# Shaping a minibinder against a CBS domain protein

A phenylalanine on one helix of the target, a CBS domain protein from Bacillales, is the landmark of this site, and side chains from two helices of a 94-residue minibinder gather around it.

Target sequence: MKHITVNDYQSRPVVVSHSTSVYDAICTMFLEDVGTLFVVDAQTTLVGVLSRKDLLRASLGKQTLETIPVSIIMTRMPNITVCKKEDLIIDVANKLIDKQIDGLPIVAEVDRGSGFEVVGRITKTNITALLVDLANDEII

Starting binder: MEILEELGDKHIERLKEEFDDDELEILRNFMEVAKEFAERVKEYFGVDDDDDDEDDRRRAENIAFFLFLDLVREDREVYDKFRRAFREEREERR

Computed backbone of the complex, before any changes:
């Protein structure tokens, strides 16, 4: 467990454009059955994160949800917790617990040090799957 | 059934292909609960004190939409059927 990295237990990221409407973001979160969306710009650089709470807060407003871009309500860089493929799963698990979040974007630095590309996601479900795999393969 | 028509005609047609009458009644009940709860959410947060009629309706629709989808997720079988119908509709619009 201590040597298992994010690269071994990740999922495909669920990503939306910064111009995606709140309505479409709610639909995407529903269809993909996720609690977090990663927001990218036109260059596919990570610019934000949306939680279920963020979308609920937007829904308390009086504007038509189809007209509100997620860029207005998202949590922006640099206030986003991220991880890299080489990070240890135990360290990611501690971050998820400490920050009370369901998952993190897995990022890679883009080109010449200009931002992050989202290359995956790691969630409590991925870590639970690891635990199950360890229990099944674990010869305790 | 008239309450499900508020979800749009295309959604209703897809839903009838996937759901029997008992299951459609569950969806109707979810929408009724979402609408009733939306009014309580507006009251709890005090967000409707200054609304005109259009703003009041829009806010209630936003809240009810979010809550309806969240309630649909509470019944695994309904959720799976609903998201298949919903996903197919979005793909056909492309």
């Amino acid at each position: 467990m201590k040597h298992i990295t994010v690269n071994d237990y990740q999922s495909r990221p669920v990503v939306v454009s910064h111009s995606t409407s709140v309505y479409d973001a709610i639909c995407t979160m529903f269809l993909e059955d996720v609690g977090t969306l990663f927001v990218v710009d036109a260059q596919t650089t990570l610019v934000g994160v949306l939680s279920r709470k963020d979308l609920l807060r937007a829904s308390l407003g009086k504007q038509t949800l189809e007209t509100i871009p997620v860029s207005i309500i998202m949590t922006r860089m640099p206030n986003i917790t991220v991880c890299k493929k080489e990070d240890l799963i135990i360290d990611v698990a501690n971050k998820l617990i400490d920050k009370q979040i369901d998952g993190l974007p897995i990022v890679a630095e883009v080109d010449r040090g200009s931002g992050f590309e989202v290359v995956g996601r790691i969630t409590k479900t991925n870590i639970t799957a690891l635990l199950v795999d360890l229990a099944n393969d674990e010869i305790i | 059934m008239e309450i499900l028509e508020e979800l749009g005609d295309k959604h209703i047609e897809r839903l009838k292909e996937e759901f029997d009458d008992d299951e459609l009644e569950i969806l109707r009940n979810f929408m009724e609960v979402a609408k009733e709860f939306a009014e309580r959410v507006k009251e709890y947060f005090g967000v409707d004190d200054d609304d005109d009629d259009e703003d009041d309706r829009r806010r209630a629709e936003n809240i009810a939409f979010f809550l309806f989808l969240d309630l649909v997720r509470e019944d695994r079988e309904v959720y799976d059927k609903f998201r298949r119908a919903f996903r197919e509709e979005r793909e056909e619009r492309r």

That residue, target F30, belongs to a largely hydrophobic surface that includes I26, L31, L55, L56 and L60, with charged D24, D33 and R52 nearby and a loop from G61 to T64. The binder meets it mainly through helices 4 and 5.

All structures and effects here come from structure prediction, with no binding measured. Each mutant is compared with the parent sequence, the best design up to that point.

## 1. What does F65L do?

Prediction: The mutant is expected to be a weaker binder and is dropped. Binder F65, on helix 4, rests against target Y23 and I26. Leucine may be too small to replace the ring, but the modelled complex is too uncertain to show its contacts.

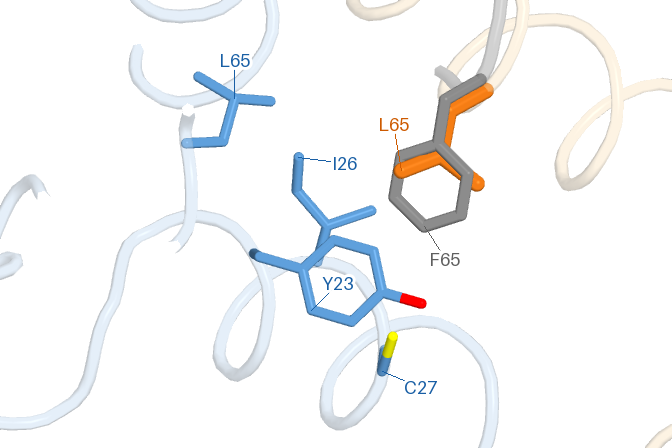
F65L near target Y23, I26 and C27, with the old side chain gray, the new one orange and target residues blue. Here and below, any dashes link polar atoms that lie close in one sampled model; the discussion ignores those that don't recur across predictions.

## 2. How do V72F and R73Q fare together?

Prediction: Predicted affinity decreases, and the parent sequence stays. Both original helix 4 residues touch target F30, and R73 also forms a salt bridge with target D33. The mutant has no reliable placement; crowding or the lost charge could be responsible.

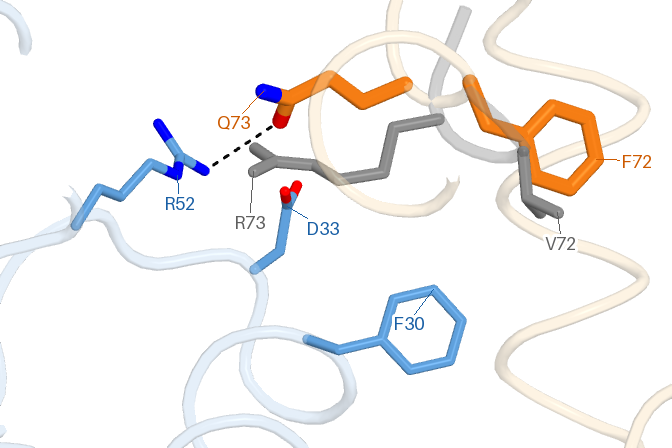
V72F and R73Q beside target F30, D33 and R52.

## 3. What follows from D70E?

Prediction: A large predicted gain follows, and E70 is kept. On helix 4, aspartate only grazes target R52. Glutamate, one methylene longer, forms a salt bridge with it. The extra reach probably explains the gain, which comes even though binder R83 stops packing against target L31.

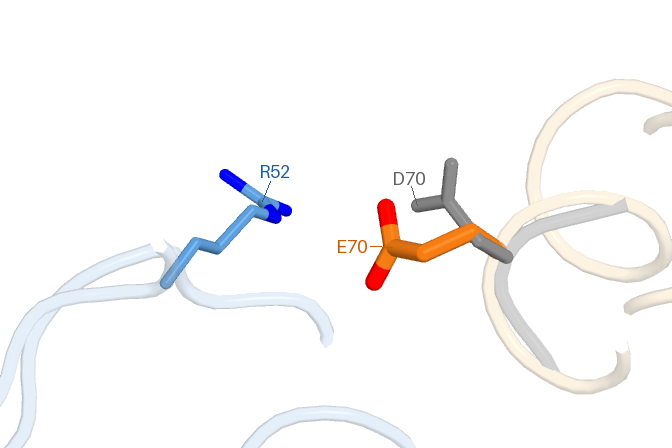
D70E with target R52.

## 4. What is the effect of F66Y?

Prediction: This is a predicted loss, so F66 stays. Its ring extends from helix 4 to target I26, L55 and L56, whereas tyrosine loses the L55 contact. A polar hydroxyl probably sits poorly among these aliphatic side chains.

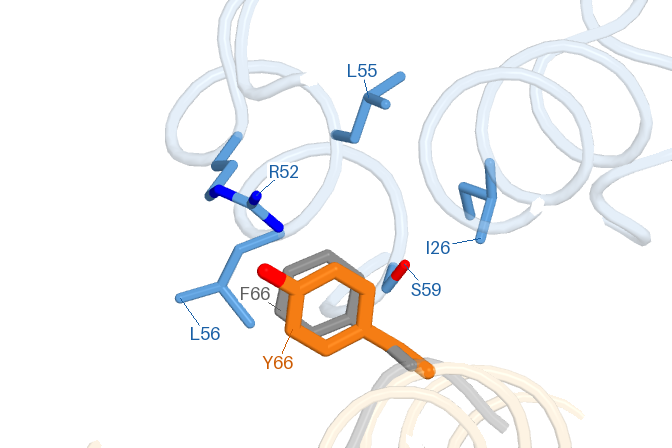
F66Y among target I26, L55 and L56.

## 5. What happens with I63V and Y79F?

Prediction: The mutant is expected to be a stronger binder, and both mutations carry forward. V63, on helix 4, still touches target L60. F79, on helix 5, stays against target F30 and D33 but gives up tyrosine's hydrogen bond to the F30 backbone. Binder R83 regains its packing with target L31, which may help, though neither mutation can be credited alone.

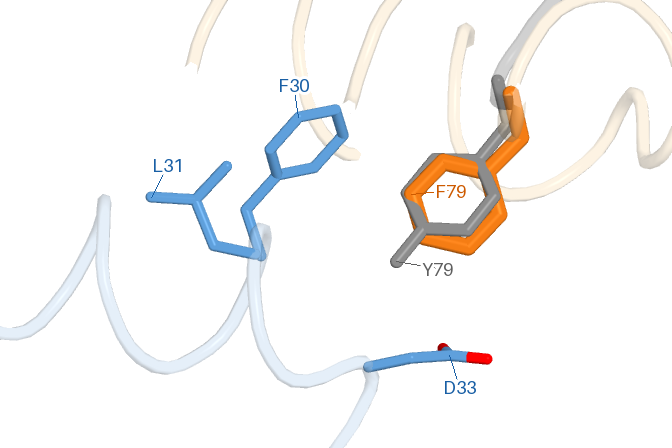
Y79F beside target F30, L31 and D33.

## 6. How does N62I compare?

Prediction: Predicted affinity decreases sharply, and N62 is retained. This helix 4 asparagine lies against target S59 and L65 and hydrogen-bonds to the backbone of target Q63. Isoleucine's side chain cannot make that bond, a plausible reason why no dependable complex emerges.

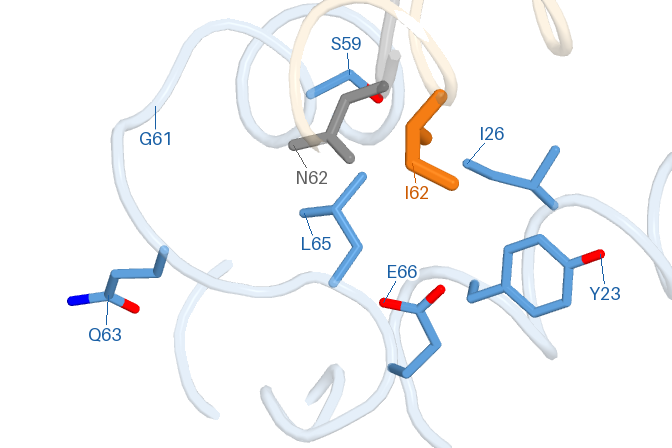
N62I near target S59, G61, Q63 and L65.

## 7. What about R59E with R90K?

Prediction: The pair brings a large predicted loss and is discarded. Binder R59, on helix 4, hydrogen-bonds to the target L60 backbone and lies along G61 and K62. Binder R90, on helix 5, pairs with target D24 and touches C27. Glutamate might seem a better neighbour for positive K62, yet the mutant cannot be placed with confidence, and the two effects cannot be separated.

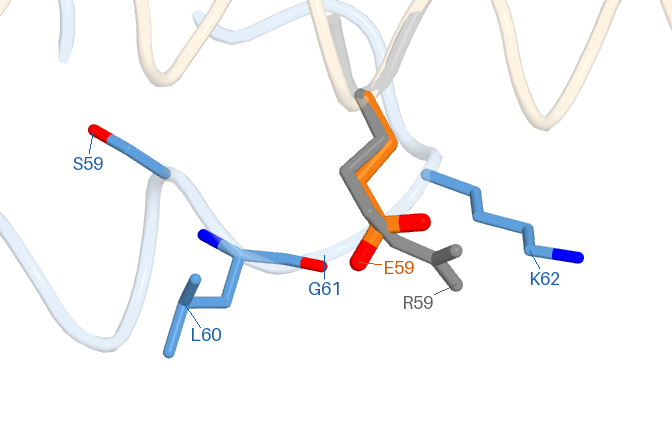
R59E alongside target L60, G61 and K62.

## 8. What does F65W change?

Prediction: A much weaker binder is expected, so F65 remains. Phenylalanine contacts target Y23 and I26, while tryptophan keeps only Y23. With leucine also disfavored, the position seems to call for phenylalanine's particular size and shape.

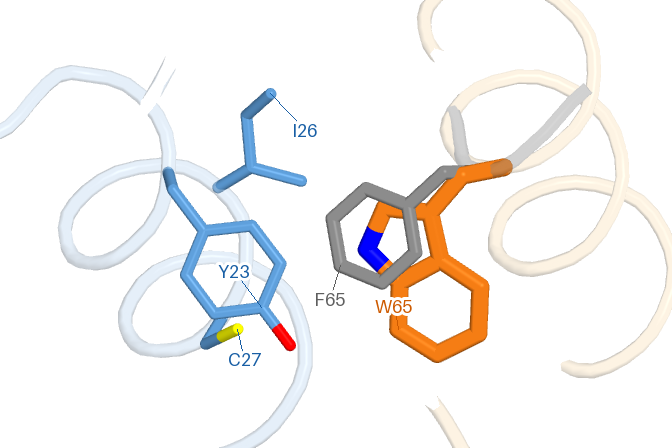
F65W with target Y23, I26 and C27.

## 9. How do E70Q and F79T play out?

Prediction: Predicted affinity decreases steeply, and neither is kept. The mutations remove the charge that pairs with target R52 and the ring that meets target F30 and D33. Either could matter, and the new contacts are too uncertain to read.

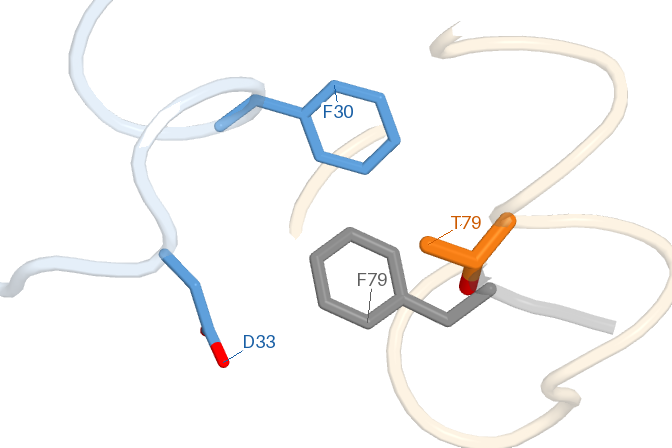
F79T near target F30 and D33.

## 10. Where does F66M lead?

Prediction: It leads to a large predicted loss and is set aside. Methionine still reaches target I26, L55 and L56 and adds S59, so the contacts do not explain the result. Taken with F66Y, it suggests a preference for a rigid, wholly nonpolar ring.

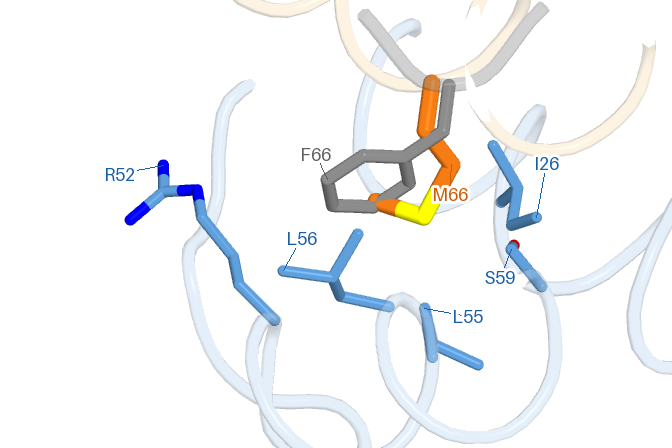
F66M among target I26, L55, L56 and S59.

## 11. What comes of F79A?

Prediction: The mutant is expected to be a far weaker binder, and F79 stays. Where the ring lay against target F30 and D33, alanine hardly reaches F30. Binder R83 shifts its hydrogen bond from the target L31 backbone to that of F30 and gains a salt bridge with D33, while binder R90 leaves target C27. These new polar contacts apparently cannot replace the ring's packing.

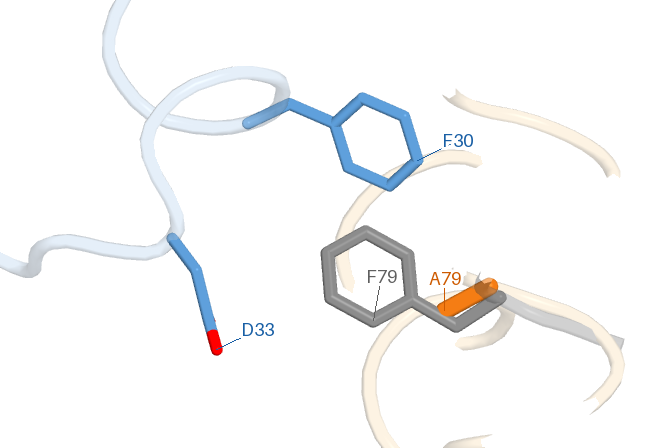
F79A beside target F30 and D33.

## 12. What do F79L and R90I do together?

Prediction: A large predicted loss leaves the parent sequence in place. Leucine lacks the flat face that met target F30, and isoleucine cannot form a salt bridge with target D24. Without a trustworthy structure of the complex, both explanations remain tentative.

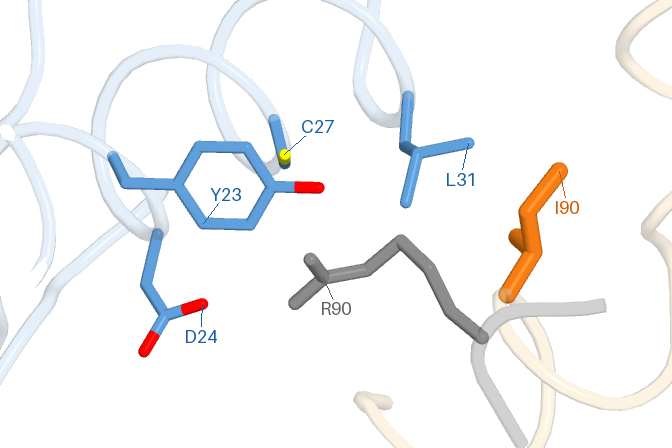
R90I, with the mutant laid onto the earlier design's pose, near target D24, C27 and L31.

## 13. How does R58Q fare?

Prediction: Predicted affinity increases, and Q58 joins the parent sequence. Like arginine, this helix 4 glutamine lies along target K62, Q63 and T64 and hydrogen-bonds to T64. Binder R59, meanwhile, no longer sits against K62. Less positive charge near that target lysine probably eases repulsion.

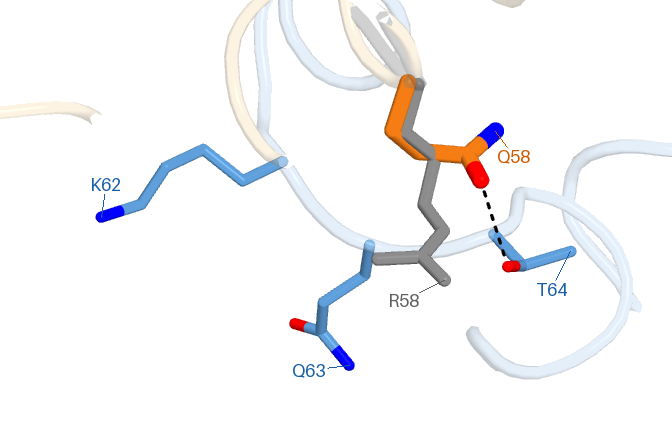
R58Q alongside target K62, Q63 and T64.

## 14. What is the effect of Q58S?

Prediction: Predicted affinity decreases greatly, so Q58 stays. Serine makes no lasting contact with the target loop that glutamine touched. Binder D55 also loses its salt bridge to target K62, and binder N62 its hydrogen bonds to the target G61 and Q63 backbone. A longer side chain here seems to steady the whole network.

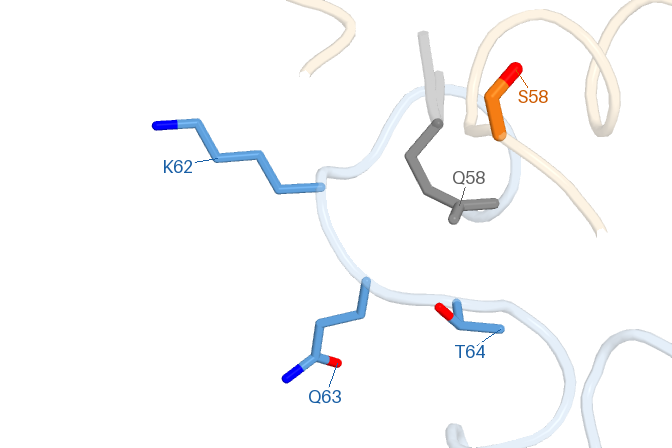
Q58S with target K62, Q63 and T64.

## 15. What happens with D9N?

Prediction: Predicted affinity is essentially unchanged, and the mutation is not adopted. Position 9 lies in a binder loop where neither side chain holds a contact with the target, so its charge probably matters little.

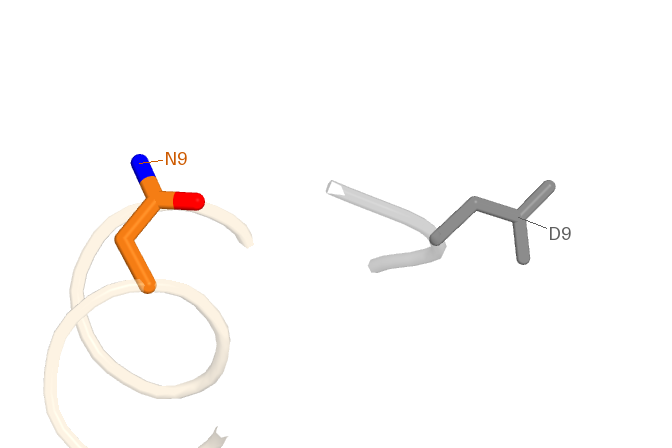
D9N, with the old binder laid onto the new pose and no target residue close enough to draw.

## 16. How do A60G and R90Y compare?

Prediction: The mutant is expected to bind about as well as the parent sequence, which is retained. Binder position 60, on helix 4, has no steady target contact either way. Y90 trades arginine's salt bridge with target D24 for a hydrogen bond, keeps C27 and adds L31, while binder F45 loses touch with target L60. These changes may offset each other.

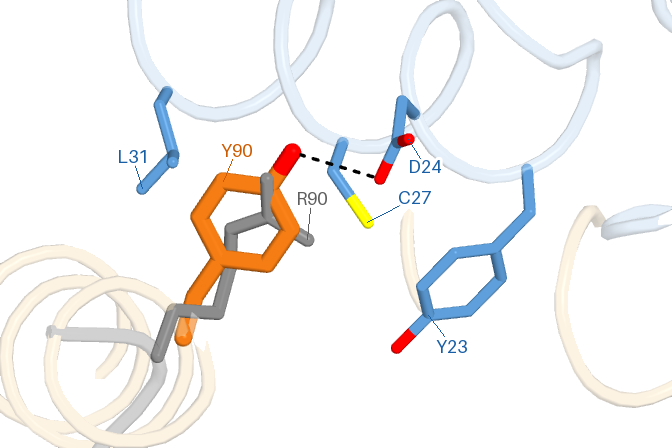
R90Y near target D24, C27 and L31.

## What does this target want from a binder?

The best design is mutant 13, which carries R58Q, I63V, D70E and Y79F. It is expected to be a much stronger binder than the start, and its interface is modelled with confidence.

Final sequence: MEILEELGDKHIERLKEEFDDDELEILRNFMEVAKEFAERVKEYFGVDDDDDDEDDRQRAENVAFFLFLELVREDREVFDKFRRAFREEREERR

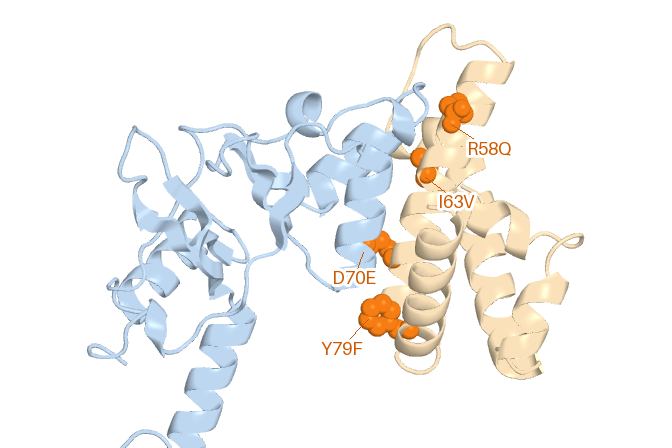
The whole final complex, with the target pale blue, the binder pale orange and side chains that differ from the start as orange spheres.

The predictions favor phenylalanines on the hydrophobic surface: binder F65 against target Y23 and I26, F66 against I26, L55 and L56, and F79 against F30. Binder L69, V72, R73, F82, R83 and F86 complete the enclosure of target F30, though none was changed alone.

At the polar edges, they favor reach and hydrogen bonding: an acid at binder position 70 long enough to meet target R52, a long neutral polar residue at 58 for target T64, and asparagine at 62 for the loop backbone. Binder position 90 appears to accept arginine or tyrosine opposite target D24.

They argue against swapping the rings at binder positions 65 and 66 for aliphatic, bulkier or more polar groups, cutting 58 or 79 down to a small residue, or placing isoleucine at 62.